The target is a histidine phosphatase family protein from the Terrabacteria group.

Target sequence: MATLHLVRHGESEWNLAGRVQGQSPEAGALTPRGLDQAAGAAALLAQRNPRAEAIFSSDLPRARQTADVIAAALGLPVREDPRLREQDLGCLEGLRLADPLGEGVVHDEIERLWREPWRRPGDGESITDLYERIHGTLKEYAGQGRELILVAHGGPVRVAMTTADPRLREPVPRVAVGNATVTTVDH

Starting binder sequence: DSVIRIYVPPENFPKQLKDMIDLTREKAKKYGWEFSVVYDPKENAVHIILYDPERDKTHIISLYN

Folding the sequences together gives this model.
Amino acid sequence: MATLHLVRHGESEWNLAGRVQGQSPEAGALTPRGLDQAAGAAALLAQRNPRAEAIFSSDLPRARQTADVIAAALGLPVREDPRLREQDLGCLEGLRLADPLGEGVVHDEIERLWREPWRRPGDGESITDLYERIHGTLKEYAGQGRELILVAHGGPVRVAMTTADPRLREPVPRVAVGNATVTTVDH
Amino acid sequence: DSVIRIYVPPENFPKQLKDMIDLTREKAKKYGWEFSVVYDPKENAVHIILYDPERDKTHIISLYN
């Protein structure tokens, strides 16, 4: 039996600014509120799942910072795994979701990618690409038969939970996943 | 059977709950599964319960506020 605790990182600077992050090297670190949210997730995990064996984290700074807060609280090591990264959002990275002059054009394009999951934002990843990467990664972790904490991003959590199959060109509903949400799945 | 437990920060709970209910309701309609939503005041949680009658399997998604 394996238990995986999927954690979306705390609020980042670009979450607060309303900018598309993806895998951009310019995406910022956690805000002070993001650090508090990470501490809340750490406290929750410590209270409910004291048998977690290790923490794996996306290597993007916002995820790693969240993982470090959890690690300090649980006394566990952190190992980075770039397979846990957010969707590569290519040409959309850095753009503002709610630009008054653009009237939500970037937001609409993001929604289109989830509706048409085969589409890639420039040289980035489609939702189908993300789905395959995350499901393959989670299958490998679940196969270890351990209780693990995996710190990642909204996109990975969304495709992990979806009932849609984007490989069949089914639209994937873009469900809300709040910063520092902890999703626990038993296998 | 399966169980997923989602621990949601309070400011996100209303929208995250609504989206999860909508997602699972659509899945239940697609596969002919039984669908129910139960509020659990002791845990301050909402349980979304899906029953697959063909396989006699129950799937529970619980959101904790």

All structures here are models, and every effect on binding is predicted by scoring them rather than measured.

The first round applies P9L/E11M/K30Y to the starting binder, and predicted affinity falls. In the parent, loop residue P9 rests against target A180 and T181, while E11 and K30, in the first helix, form salt bridges with target R33 and E170. Leucine keeps A180 but trades T181 for target Q37 and G40. Methionine still touches R33 but loses the charge pairing and a hydrogen bond to Q37, and tyrosine finds no lasting partner. Losing two salt bridges plausibly outweighs the new packing.

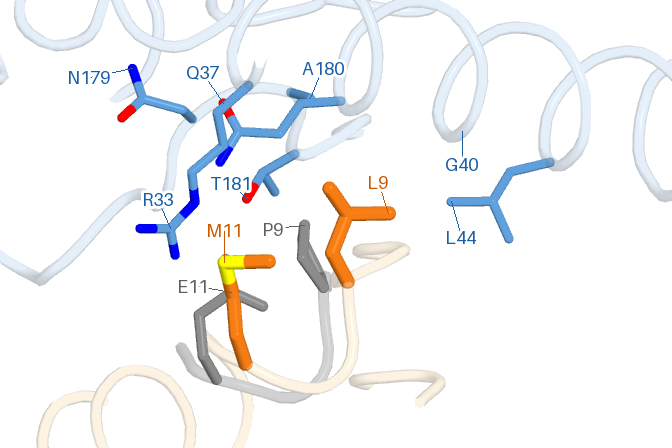
P9L and E11M near target R33, Q37, A180 and T181, with old side chains in gray, new ones in orange and target residues in blue. Only one of the repeated predictions is pictured each time, with dashes for its possible hydrogen bonds; the text follows the consensus of the predictions, so the two can differ.

Again from the starting binder, P9A/K30N is far inferior by the score, and the complex cannot be modelled with confidence. Alanine lacks the rigid ring that lay against target A180 and T181, and asparagine has no charge to offer target E170. Either loss could matter.

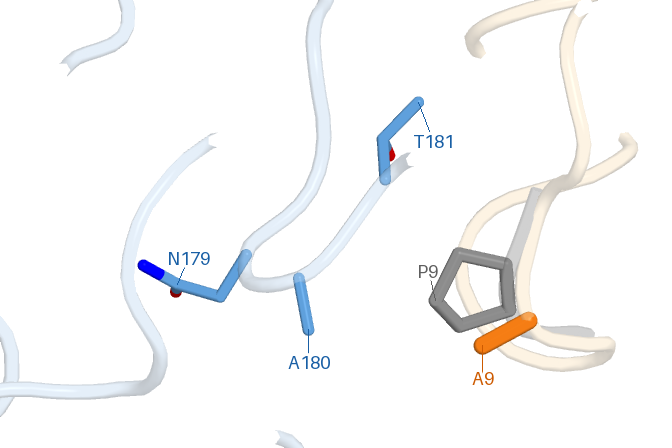
P9A beside target N179, A180 and T181.

With R5M/Q16N/L23T, predicted affinity falls sharply and no reliable binding mode emerges. The parent's R5, on the first strand, pairs backbone to backbone with target T184 and forms a salt bridge with D186, which methionine cannot supply. In the helix, Q16 hydrogen-bonds to target G178 and T181, and L23 lies on target P173 and V175. Their shorter replacements may not reach these partners.

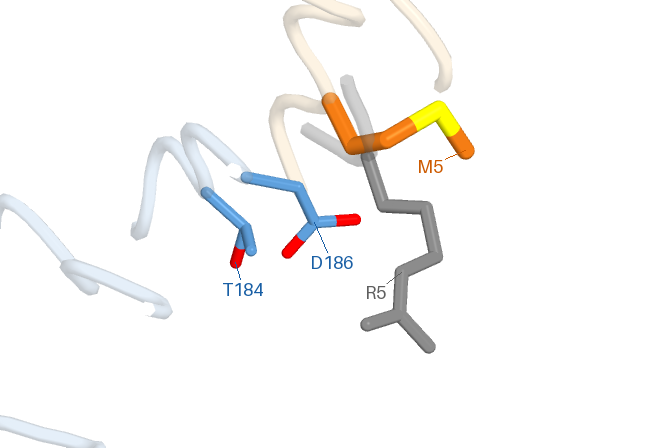
R5M with target T184 and D186.

R5T/Q16W is also much inferior by the score, with the binder's placement uncertain. Threonine suits a strand but cannot pair by charge with target D186. Tryptophan may be too bulky for the space Q16 occupies against target A176 and V177.

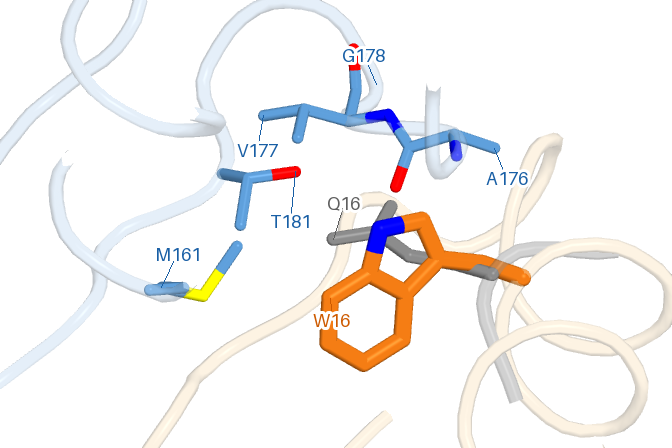
Q16W laid onto the parent's pose, among target M161, A176, V177, G178 and T181.

The next round, R5N/I6N/Q16W, brings a large fall in predicted affinity and no dependable model. Alongside the lost charge and the bulky tryptophan, it makes binder position 6 polar where isoleucine touched target M161. Asparagine also favors strands poorly, so two in succession might weaken the pairing with the target.

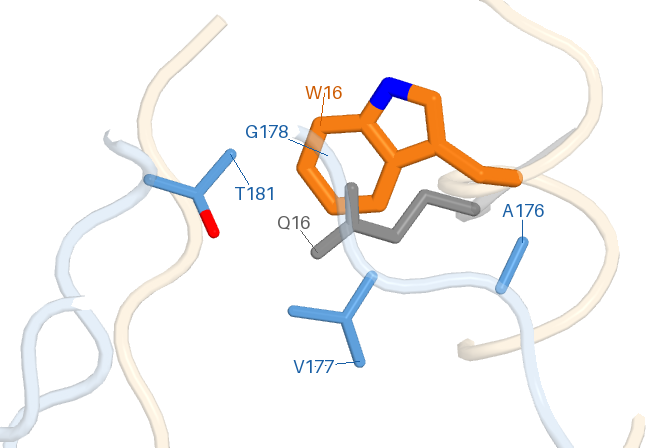
Q16W near target A176, V177, G178 and T181.

For R5Y/E11S/N12K, predicted affinity falls steeply, and the pose is unresolved. The mutations remove the charges that paired with target D186 and R33, and put a long lysine where N12 sat against target G178. Their separate effects cannot be read from this variant.

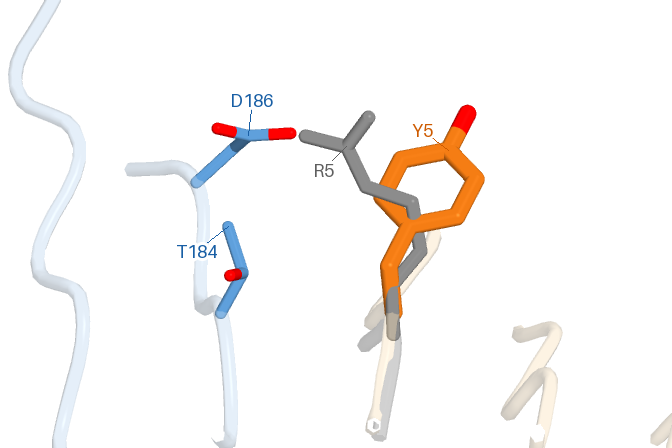
R5Y superposed on the parent's pose, next to target T184 and D186.

N12S/L23Y/K27R, all in the first helix, is superior by the score. Y23 keeps the leucine's packing on target P173 and V175 and adds hydrogen bonds to T162 and T163. Where K27 simply leaned on target T163, arginine hydrogen-bonds to it, touches A164 and forms a salt bridge with E170. S12 only grazes target G178. The gain probably comes from the two larger side chains, which can both pack and bond, although neither is tested alone. This variant becomes the parent.

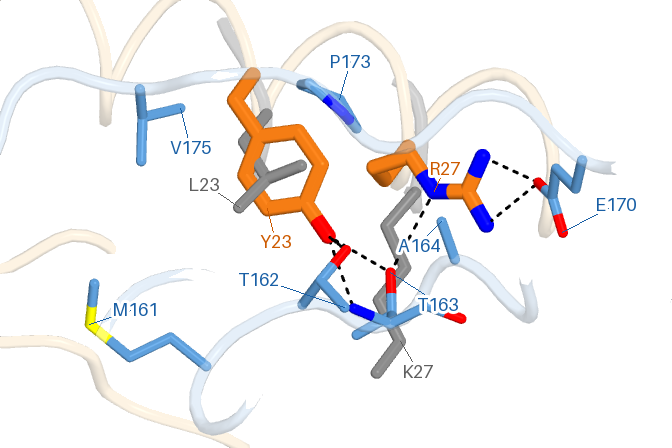
L23Y and K27R with target T162, T163, A164, E170, P173 and V175.

Predicted affinity rises with Q16M/W33F. M16 gives up the glutamine's hydrogen bonds but packs against target A176, V177 and T181, suggesting that a flexible nonpolar chain suits this site. In a binder loop, W33 had no consistent contact, whereas the smaller F33 settles against target R167 and L168. Binder R27 now touches L168 too, and Y23 exchanges its bonds to the target threonines for one to the L168 backbone. Both mutations are carried into the new parent.

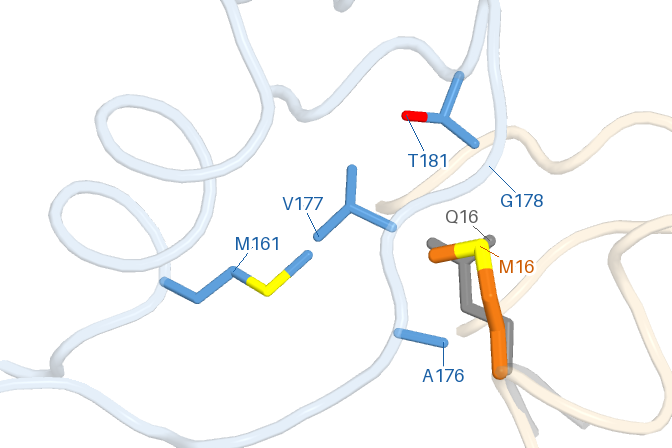
Q16M among target M161, A176, V177, G178 and T181.

Against this parent, D19E/E43D/E54K is far inferior by the score. In the helix, E19 retains the hydrogen bond to the backbone of target A176 but loses the aspartate's packing on V175. Binder Y23 also loses V175, and both it and R27 let go of target L168. The loop residues at binder positions 43 and 54 had little or no target contact to lose. The longer acid may therefore displace the helix, though the contacts only partly explain so large a fall.

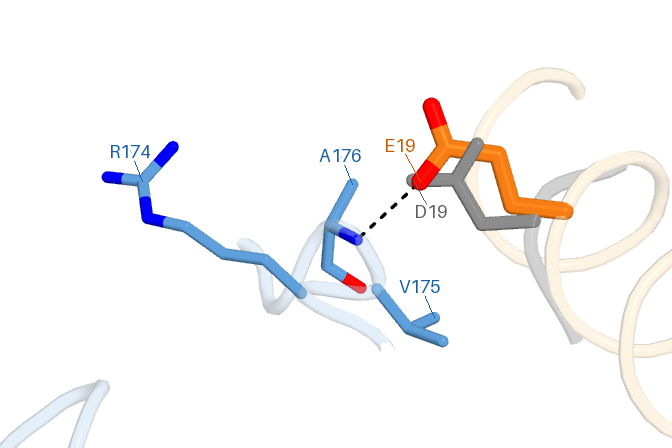
D19E beside target R174, V175 and A176.

R5S/Y7F/M16I causes a large fall in predicted affinity and yields no trustworthy complex. Serine forfeits the salt bridge to target D186. Phenylalanine keeps the ring that lies on target L44, R48 and V182 but drops its hydroxyl, and branched isoleucine may fit against target A176 and V177 less easily than methionine. Since binder R5 changes too, this says little about the hydroxyl itself.

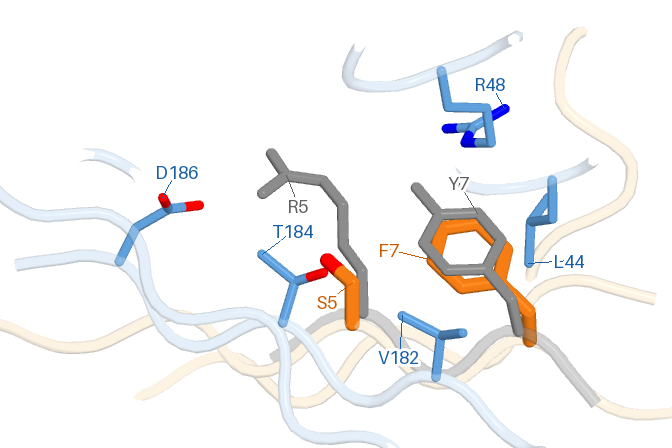
Y7F and R5S with target L44, R48, V182, T184 and D186.

Y7E/D19Y/F33H proves much inferior by the score, and the binder's position is again in doubt. Glutamate could in principle pair with target R48, but it cannot cover L44 and V182 as the Y7 ring does. A large ring replaces the short D19 beside target V175 and A176, and a more polar one replaces F33 at target L168. Each is a plausible mismatch.

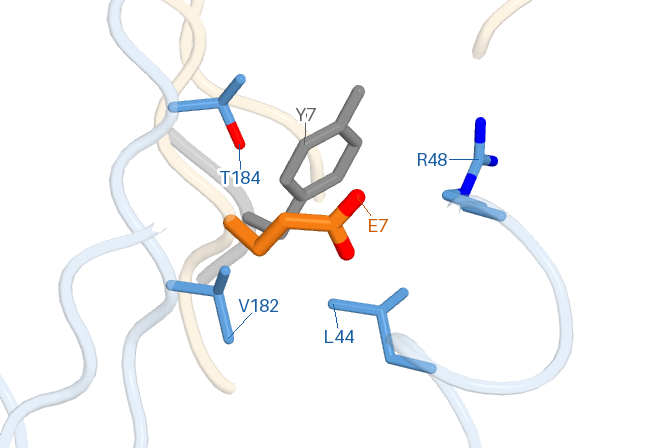
Y7E placed on the parent's pose, near target L44, R48, V182 and T184.

R27F/E54D leaves predicted affinity essentially unchanged, and the parent is kept. F27 packs on target L168, as the arginine did, and also on R167, while binder position 54 remains without a steady partner. In this parent, position 27 appears to need packing more than charge.

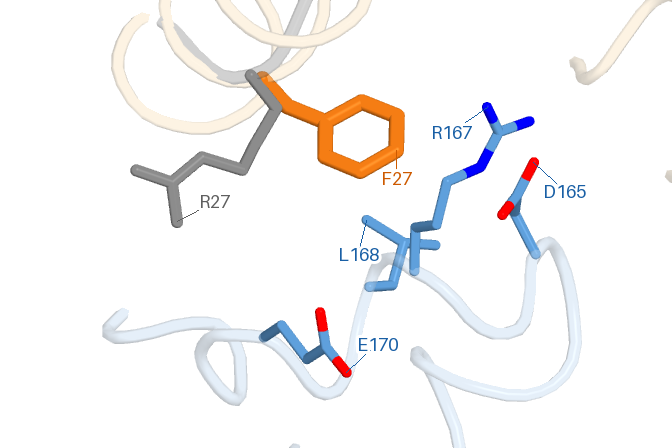
R27F with target D165, R167, L168 and E170.

With I6P/Y31L/R55E, predicted affinity falls heavily and the model gives no convincing pose. Binder I6 now only brushes the target, but it sits between R5 and Y7, whose backbones bond to target T184 and V182. Proline lacks an amide hydrogen and could distort that strand. Y31L also removes a helix ring that lay against target R167, while R55E reverses a loop charge that had no stable contact.

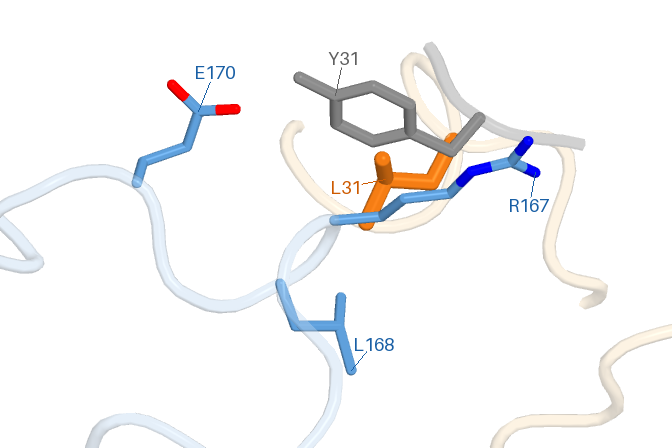
Y31L overlaid on the parent's pose, by target R167, L168 and E170.

V3L/F33W is inferior by the score. Valine and leucine alike only skim target T184 to D186. The restored tryptophan loses the phenylalanine's packing on target R167 and L168, and binder Y23 and R27 shift from L168 toward T163. This reverses part of the rearrangement seen with Q16M/W33F and suggests that phenylalanine fits better, although V3L may contribute.

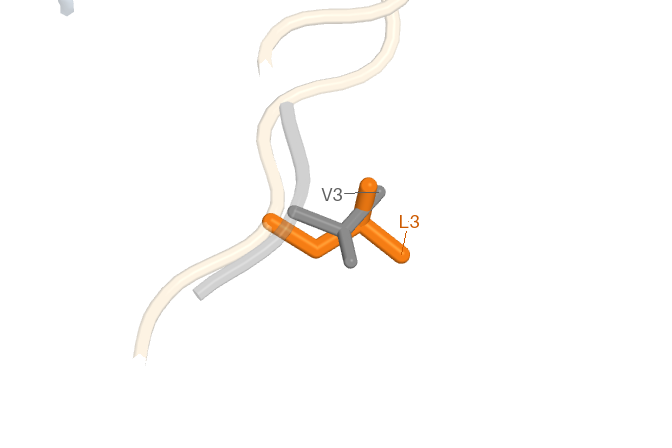
V3L, with no target residue close enough to be drawn.

Predicted affinity falls with I4L/R55L. On the first strand, L4 keeps target M161 but contacts T183 in place of V185, while binder position 55 still makes no regular contact. Further away, binder Y23 and R27 lose target L168, and F33 loses R167. The shape of isoleucine may thus help seat the whole binder.

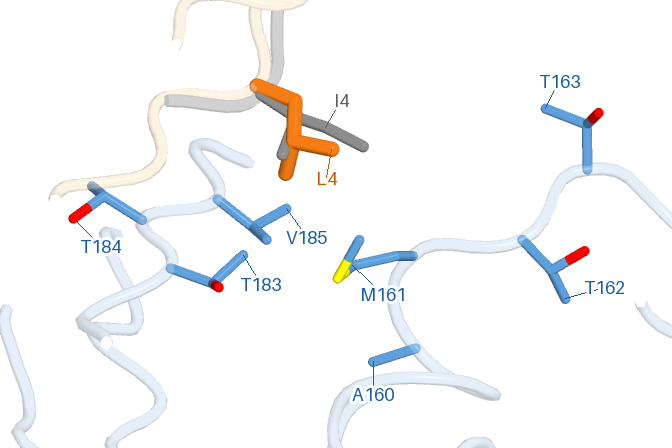
I4L near target M161, T183 and V185.

V3R/R27K/R55Y is about level with the parent by the score and is not adopted. Binder position 3 stays peripheral, and K27 packs on target L168 just as arginine did. Y55 gains a contact with target R167, while binder E11 loses its hydrogen bond to target Q37. These changes may offset each other or simply matter little.

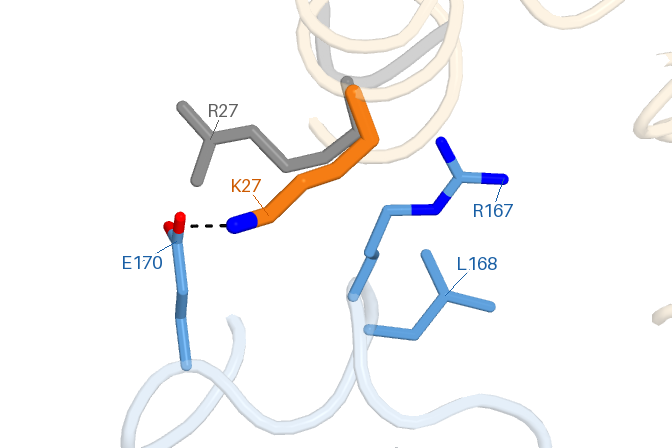
R27K beside target R167, L168 and E170.

The best design overall carries N12S/Q16M/L23Y/K27R/W33F. It is far superior to the start by the score, and its interface is modelled with confidence.

Final binder sequence: DSVIRIYVPPESFPKMLKDMIDYTRERAKKYGFEFSVVYDPKENAVHIILYDPERDKTHIISLYN

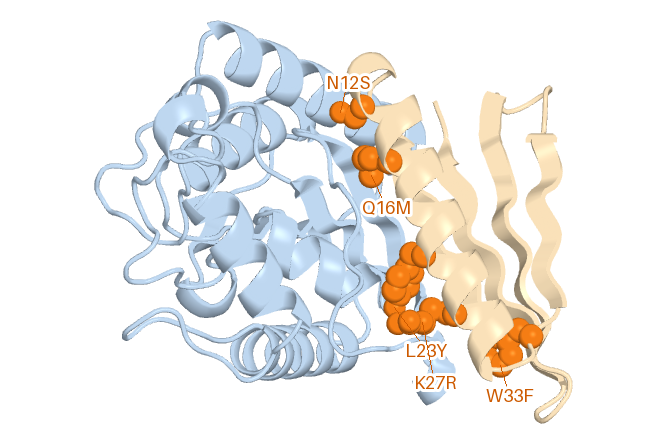
The final complex, with the target in pale blue, the binder in pale orange and side chains that differ from the start as orange spheres.

For this target, the predictions favor a binder strand that pairs with target V182 and T184, with isoleucine at position 4 against target M161 and V185, arginine at 5 facing D186, and an aromatic ring at 7 over L44 and R48. Every variant replacing R5 fares much worse, though always with other mutations present. Beyond the strand, the favored design keeps P9 against target A180 and T181, and an acid at 11 for target R33.

Along the helix, the predictions favor flexible, nonpolar methionine at 16, a short aspartate at 19, and tyrosine at 23, all lying against the target loop from P173 to V177. Target R167 and L168 are best met by binder Y31 and F33, together with a sizeable side chain at 27, where arginine, lysine and phenylalanine all appear acceptable. On the evidence of these combined mutations, the things to avoid are proline or asparagine within the pairing strand, tryptophan at 16 or 33, larger residues at 19, and loss of the charges at 5 and 11.